# An antibody against the helices and loops of an Enterococcus reductase

Two stretches of helix and their adjoining loops form the surface that this antibody Fv covers on 3-oxoacyl-[acyl-carrier-protein] reductase from Enterococcus. The patch is mostly polar and charged, with a few hydrophobic side chains. All structures and binding effects here are computed, with none measured in a laboratory.

Target sequence: MDYDESAIDRVLQINIKGATIFSKFFIQHLIDKETQGRIINISSISGQEGSSDALYGLSKAALLGLTKSLALRFSPQVLVNAVAPTMVDTEMMATIPEWRKKEYQQHHLIKDPVLPSDVADTVHFLLSEESSHYTGATFDLNNGGYLR

Starting antibody: VH: EVQLQESGPSLVKPSQTLSLTCSVTGDTDKIKGVSWIRKFPGNKLEYMGYILKSGAVYYHPSLKSRISITRDTSKNQYYLQLNSVTTEDTATYYCASRSGDVWGAGTTVTVSS VL: DIVLTQSPATLSVTPGDSVSLSCRASQSILNFLHWYQQKSHESPRLLIKYASTLLSGIPSRFSGSGSGTDFTLSINSVETEDFGMYFCQQLFNNPLTFGGGTKLEIK

Structure prediction before any mutation:
């Protein structure tokens, strides 16, 4: 673990506390306006199976727990779900070593890369009326790379 | 301004069904859902449940087997039905906006033989 | 169920006194707590939402504070129109619950 204590504190404050506080104020707004709403947390396969970056994995796993807790406490007015994608093919992927890209690909059952538009399509479904019976769920968008 | 008004019987016999109506008048678009709350003798308040304009409902677990909350959006009316009442259901029944800033005047229902 | 314990059950005061009413939750509810006033023969009236936000039209002598488990409604210089019942309500977890109430009465 390459983080000092102040780096650990920053990750926790930004990634976990920030998401929690934002969710709190959003839910207060929904209650005040008497409207239904939806929260979709973007987690990661790393939050499910672990990560060599321990704080990244921790932060993404925390979002899965937050998803379940908020769904439990604020249903049916607020639906709360998560998407846990594998490595998403972005411009950032050019900075990732080829051996690491191959490591992910070895575990994928679907060999085409997951694109940002694939994540957006899942989020769009979770914002639609067609998904009205999902809350507290995690959607594994990982080409079969992690089965549970 | 928006107003809520409860209506229904003031006396119901044990084992019967209590049926109440909450009518919304005035600026009806300000009400996106209705809560039902009752106040027992002795000043105890119980949150019974709510319905949103969308039809989404929540019921207090202790009432879930006998309560029904419904609405007719075209009439701006919301309904409470409580089956198999006992004398312990004697209370003043209120409808309120989901946010809690608008309440009806309340209606007192006595369950007695 | 989250239990809200209000104390004292009855508070007898003279107009002009300043008072504090307590509401304690059986577990943390963050700031998801509302305060209501109910006078004789009236429906409840929302005074404060989310522990400390005073509703428009409520006199500034009312204020709310607290978070987590301990909450306080304060009335600075009680007026004769303030006598009645005060209830807290939590909105953090289903079932939504009310406290048992505090009766504010003239001494």
């Amino acid at each position: 673990m390459d983080y000092d204590e102040s780096a650990i504190d920053r990750v926790l404050q930004i990634n976990i506390k920030g998401a929690t506080i934002f969710s709190k104020f959003f839910i207060q707004h929904l209650i005040d306006k008497e409207t239904q709403g939806r929260i979709i947390n973007i987690s990661s396969i790393s939050g499910q199976e672990g990560s060599s970056d321990a704080l990244y994995g921790l932060s993404k796993a925390a979002l899965l727990g937050l998803t379940k807790s908020l769904a439990l406490r604020f249903s049916p007015q607020v639906l709360v779900n998560a998407v846990a994608p594998t490595m998403v093919d972005t411009e950032m992927m050019a900075t990732i070593p080829e051996w690491r890209k191959k490591e992910y690909q070895q575990h994928h059952l679907i060999k085409d890369p997951v694109l940002p538009s694939d994540v957006a399509d899942t989020v769009h479904f979770l914002l639609s009326e067609e998904s009205s019976h999902y809350t507290g769920a995690t959607f594994d968008l990982n080409n079969g790379g992690y089965l549970r | 301004e928006v107003q809520l008004q409860e209506s229904g019987p003031s006396l119901v016999k044990p084992s019967q069904t209590l049926s109440l109506t909450c009518s919304v008048t005035g600026d009806t678009d300000k009400i996106k859902g209705v809560s039902w709350i009752r106040k027992f003798p002795g000043n105890k308040l119980e949150y019974m449940g709510y319905i949103l304009k969308s039809g989404a409902v929540y019921y207090h677990p202790s009432l879930k087997s006998r309560i029904s909350i419904t609405r007719d959006t075209s009439k701006n009316q919301y309904y409470l039905q409580l089956n198999s009442v006992t004398t312990e259901d004697t209370a003043t029944y209120y409808c309120a906006s989901r946010s809690g800033d608008v309440w009806g005047a309340g209606t007192t229902v006595t369950v007695s033989s | 169920d989250i239990v809200l314990t209000q104390s004292p059950a009855t508070l007898s005061v003279t107009p002009g006194d300043s008072v504090s009413l307590s509401c304690r939750a059986s577990q943390s509810i963050l700031n998801f707590l509302h305060w209501y006033q109910q006078k004789s023969h009236e429906s409840p009236r929302l005074l404060i939402k989310y522990a400390s936000t005073l509703l428009s039209g409520i006199p500034s002598r009312f204020s709310g504070s607290g978070s987590g488990t301990d909450f306080t409604l304060s009335i600075n210089s009680v007026e004769t129109e303030d006598f009645g019942m005060y209830f807290c309500q939590q909105l953090f977890n289903n079932p939504l619950t009310f406290g048992g109430g505090t009766k504010l009465e003239i001494k």

Numbering runs sequentially along each chain. Each mutant is built on the template, the best design so far, and compared with it.

## The light-chain CDR3

The first mutant has leucine in place of light-chain Asn93 and is classed as strongly affinity-reducing in the prediction. Asn93 rests against target Arg73, but with leucine the antibody has no reliable modelled position. A polar amide may be a better neighbor for that charged residue than a branched hydrocarbon.

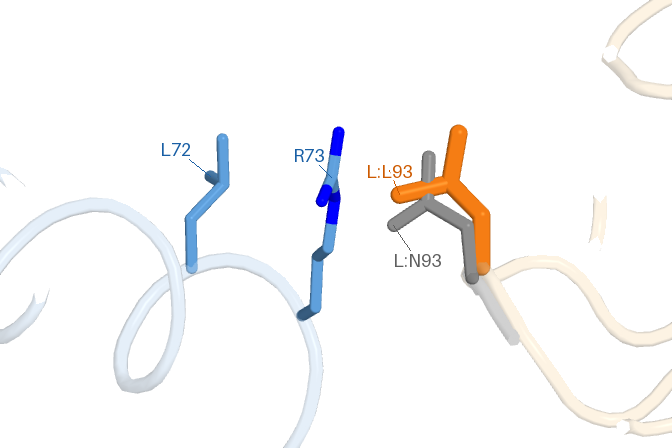
Leucine (orange) in place of light-chain Asn93 (gray), with target Leu72 and Arg73 in blue. In every panel, a dashed line is a polar contact in that particular model; the text counts only contacts that most of the models share.

For glutamate in place of light-chain Leu96, the predicted result is an improvement. Neither side chain keeps a steady contact with the target, but contacts shift elsewhere. Heavy-chain Tyr50 trades packing on target Pro76 for a hydrogen bond to the backbone of target Gln77. Heavy-chain Ser99 now meets target Asp32, and light-chain Phe92 reaches target Phe74. The effect seems indirect, perhaps a small change in how the antibody sits. Glu96 joins the template.

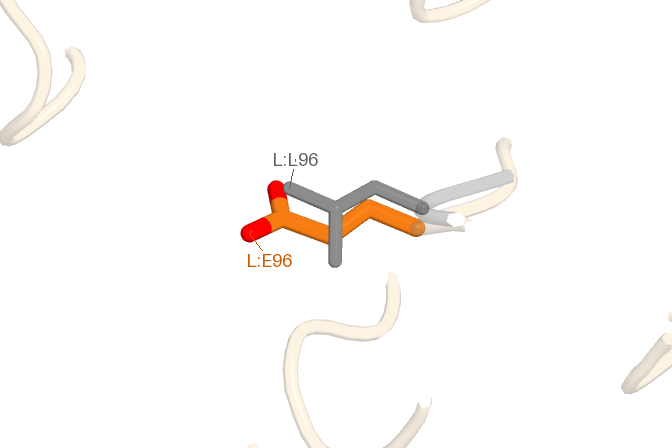
Glutamate in place of light-chain Leu96, with no target residue near enough to show.

## Large side chains along the helix and loops

With tyrosine in place of heavy-chain Arg98, the antibody is expected to lose much of its affinity. Arg98 links two target loops, lying against Glu34 with a backbone hydrogen bond and also hydrogen bonding to Gln77. The mutant's placement is uncertain. A rigid, neutral ring probably cannot reproduce arginine's flexible reach or its positive charge beside an acid.

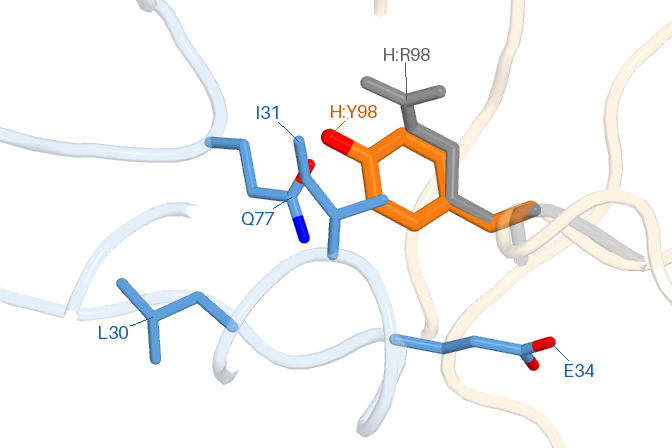
Tyrosine in place of heavy-chain Arg98, overlaid on the template's pose near target Ile31, Glu34 and Gln77.

Asparagine in place of light-chain Tyr50 is classed as sharply reducing predicted affinity. The tyrosine lies across target Gln28 and Asp32, hydrogen bonding to Asp32 and to the backbone of Gln28. No dependable complex emerges for the mutant. Asparagine can form hydrogen bonds too, but is likely too short to span this turn of helix.

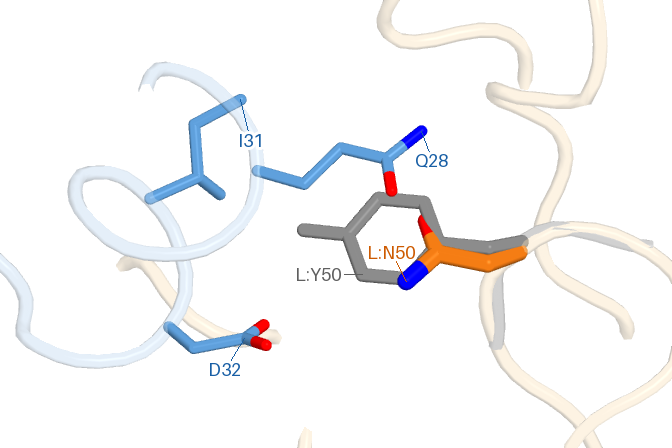
Asparagine in place of light-chain Tyr50, overlaid on the template's pose near target Gln28, Ile31 and Asp32.

For tyrosine in place of light-chain Phe32, the computed verdict is a major setback. Phe32 nestles among target Lys24, Ile27, Gln28 and Phe74, and adding just a hydroxyl leaves the binding arrangement unresolved. The site may have little tolerance for a polar group, which must shed water to be buried.

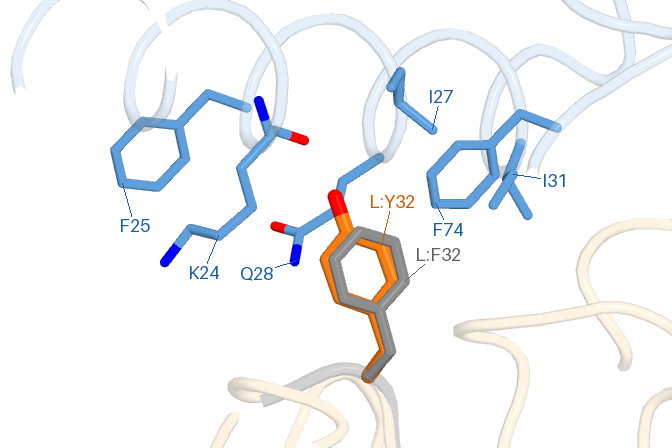
Tyrosine in place of light-chain Phe32, overlaid on the template's pose near target Lys24, Ile27, Gln28 and Phe74.

A mutant combining isoleucine in place of heavy-chain Val57, glutamine in place of light-chain Asn31 and glutamate in place of light-chain Phe32 is predicted to lose considerable affinity. In the template, Val57 grazes target Pro76 and Asn31 hydrogen bonds to target Gln28. The mutant cannot be placed with confidence. A charge in the phenylalanine's niche is a plausible cause, though this mutant cannot separate the three edits.

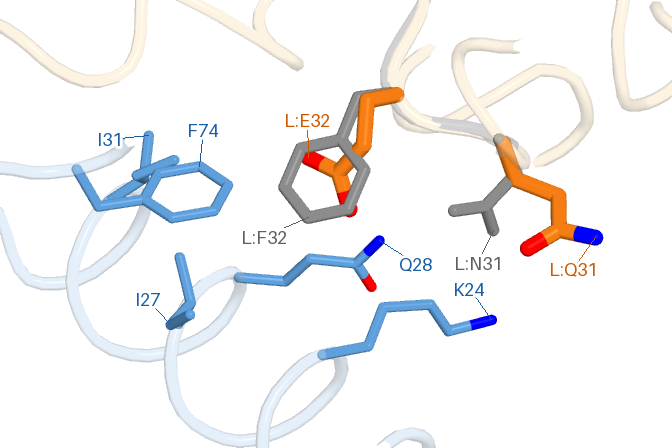
Glutamine and glutamate in place of light-chain Asn31 and Phe32, overlaid on the template's pose near target Lys24, Ile27, Gln28 and Phe74.

## The heavy chain and the Glu34 loop

The mutant with phenylalanine in place of heavy-chain Leu52 is computed to be strongly affinity-reducing. Leu52 fits against target Gln36 and Gln77, whereas the mutant finds no clear fit. Both side chains are hydrophobic, so the ring's size and flat shape are the likelier problem.

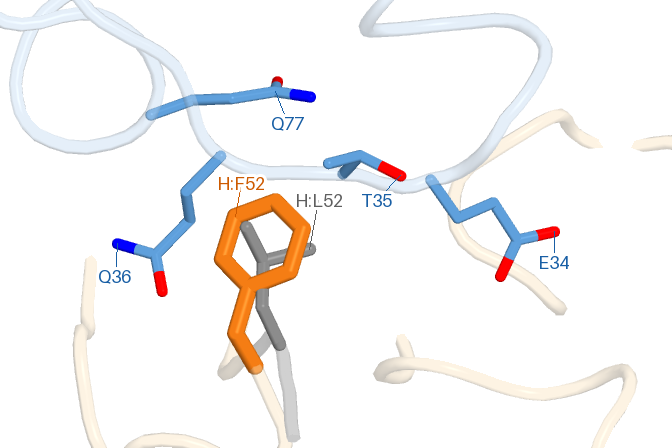
Phenylalanine in place of heavy-chain Leu52, beside target Glu34, Thr35, Gln36 and Gln77.

Taken together, valine in place of heavy-chain Ala56, tyrosine in place of heavy-chain Arg98 and glutamate in place of light-chain Phe92 amount to a large predicted setback. Ala56 ordinarily touches target Pro76, and Phe92 covers target Arg73 and Phe74; the new contacts are too uncertain to read. Losing Arg98's links to target Glu34 and Gln77 could be explanation enough, since that edit is damaging alone. The effects of the other two remain unknown.

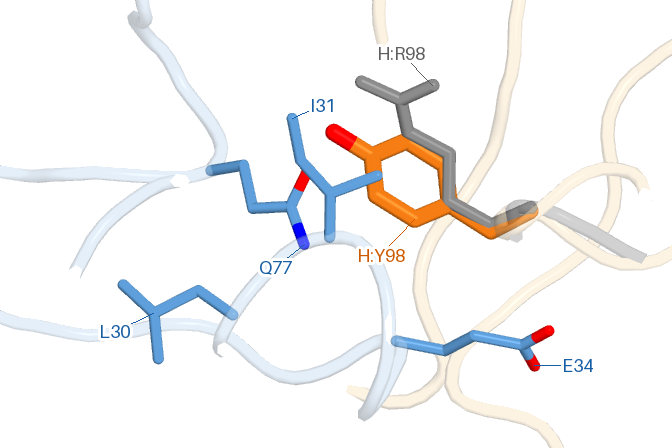
Tyrosine in place of heavy-chain Arg98 in this triple mutant, overlaid on the template's pose near target Ile31, Glu34 and Gln77.

With lysine in place of heavy-chain Ser97, affinity is expected to fall steeply. Ser97 only brushes target Glu34. Lysine could in principle form a salt bridge there, yet no convincing complex results. Its long side chain may simply lack room.

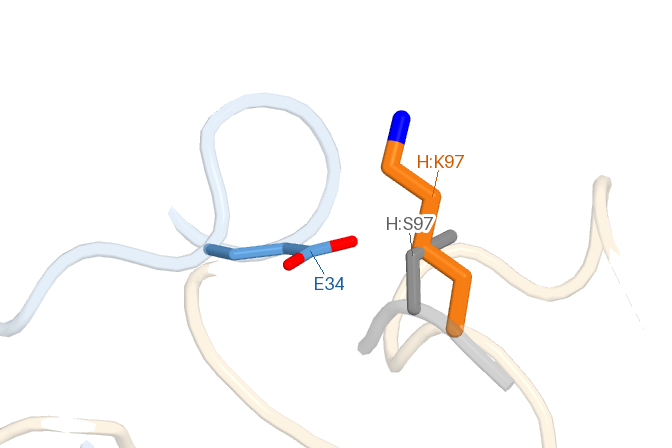
Lysine in place of heavy-chain Ser97, beside target Glu34.

Glutamate in place of heavy-chain Ser99 is modelled as severely affinity-reducing. Ser99 sits against target Asp32 and Glu34, holding the latter through backbone and side-chain hydrogen bonds. The mutant has no settled position, plausibly because it pushes a larger, negative side chain toward two acids.

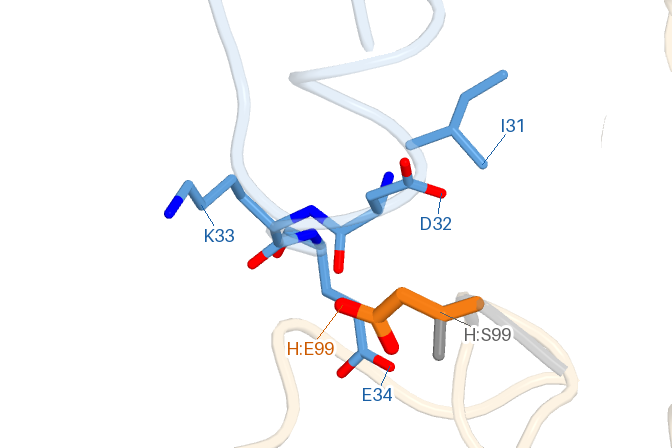
Glutamate in place of heavy-chain Ser99, overlaid on the template's pose near target Asp32, Lys33 and Glu34.

## Around target Pro76 and Lys24

For isoleucine in place of heavy-chain Val57, now on its own, the prediction is an improvement. Both residues make only glancing contact with target Pro76, so the contacts do not explain the gain. The result does suggest that the light-chain edits caused the loss in the earlier mutant containing this isoleucine. Ile57 joins the template.

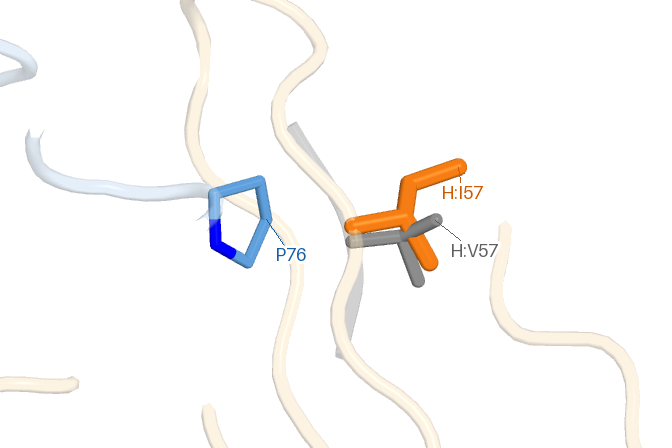
Isoleucine in place of heavy-chain Val57, beside target Pro76.

The mutant with glycine in place of heavy-chain Ala56, serine in place of heavy-chain Tyr58 and serine in place of light-chain Phe32 is expected to bind far more weakly. Ala56 and Tyr58 both lean on target Pro76, while Phe32 fills its niche by target Ile27 and Phe74. With all three made smaller, no trustworthy arrangement appears. Lost packing is a reasonable explanation, but no single edit can be blamed.

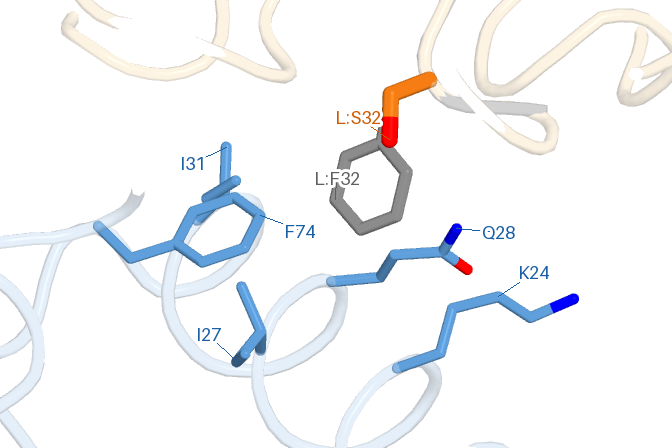
Serine in place of light-chain Phe32, overlaid on the template's pose near target Lys24, Ile27, Gln28 and Phe74.

Aspartate in place of light-chain Phe32 is classed as greatly reducing predicted affinity. The ring's contacts give way to an undetermined interface, even though target Lys24 offers a possible charge partner. Every replacement tried here is more polar than phenylalanine, which suggests that nonpolar packing against target Ile27 and Phe74 matters most.

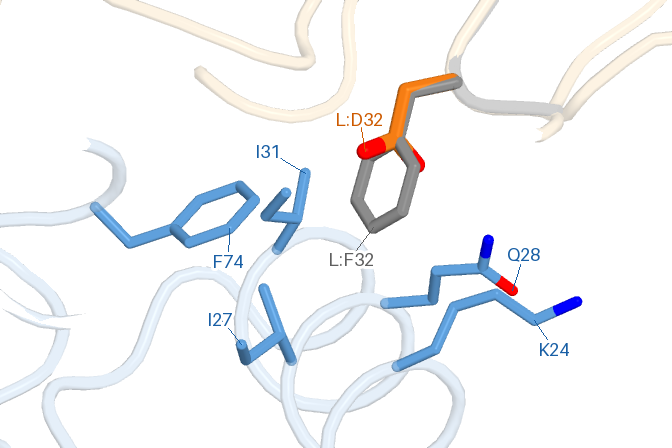
Aspartate in place of light-chain Phe32, overlaid on the template's pose near target Lys24, Ile27, Gln28 and Phe74.

Glutamine in place of heavy-chain Ser54, proline in place of heavy-chain Ala56 and aspartate in place of light-chain Asn31 add up to a predicted improvement. Where Ser54 scarcely reaches target Gln36, the longer Gln54 lies against target Thr35 and Gln36 and hydrogen bonds to the latter's backbone. Pro56 keeps the contact with target Pro76, adds Gln36 and may stiffen its own loop. Asp31 retains the hydrogen bond to target Gln28 and gains packing and a salt bridge with target Lys24. Any of these could contribute, and all three edits are carried forward.

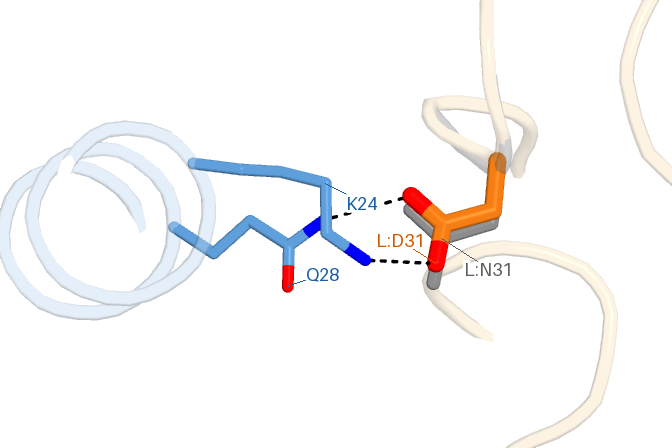
Aspartate in place of light-chain Asn31, beside target Lys24 and Gln28.

## The whole interface

The best design carries heavy-chain Gln54, Pro56 and Ile57 with light-chain Asp31 and Glu96. It is predicted to bind far better than the starting antibody, and its interface is modelled with confidence.

Final antibody: VH: EVQLQESGPSLVKPSQTLSLTCSVTGDTDKIKGVSWIRKFPGNKLEYMGYILKQGPIYYHPSLKSRISITRDTSKNQYYLQLNSVTTEDTATYYCASRSGDVWGAGTTVTVSS VL: DIVLTQSPATLSVTPGDSVSLSCRASQSILDFLHWYQQKSHESPRLLIKYASTLLSGIPSRFSGSGSGTDFTLSINSVETEDFGMYFCQQLFNNPETFGGGTKLEIK

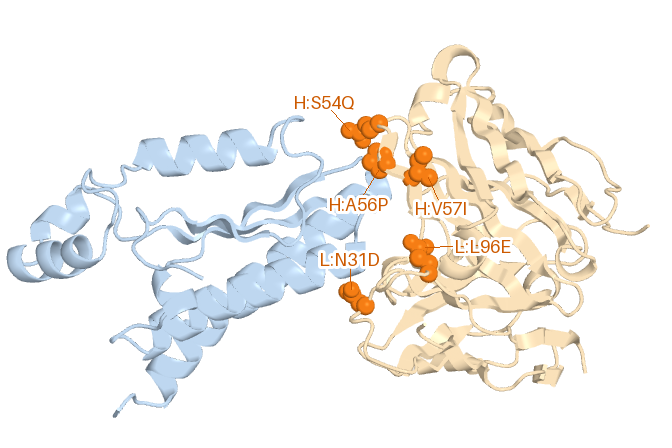
The final complex, with the target in pale blue, the antibody in pale orange and side chains changed from the start as orange spheres.

Along the target's helices, the predictions favor aromatic side chains: a nonpolar phenylalanine at light-chain 32 and a hydrogen-bonding tyrosine at light-chain 50. Around target Glu34, they favor heavy-chain Arg98 flanked by small serines. Heavy-chain Leu52 suits the space by target Gln36 and Gln77, and polar light-chain Asn93 is preferred to leucine.

The predicted gains come from light-chain Glu96 and heavy-chain Ile57, which make little or no direct contact, and from heavy-chain Gln54, heavy-chain Pro56 and light-chain Asp31 as a set. The edits to avoid are those that put polar groups at light-chain 32, shorten light-chain Tyr50, set rings at heavy-chain 52 or 98, or crowd target Glu34 with long, charged side chains at heavy-chain 97 or 99.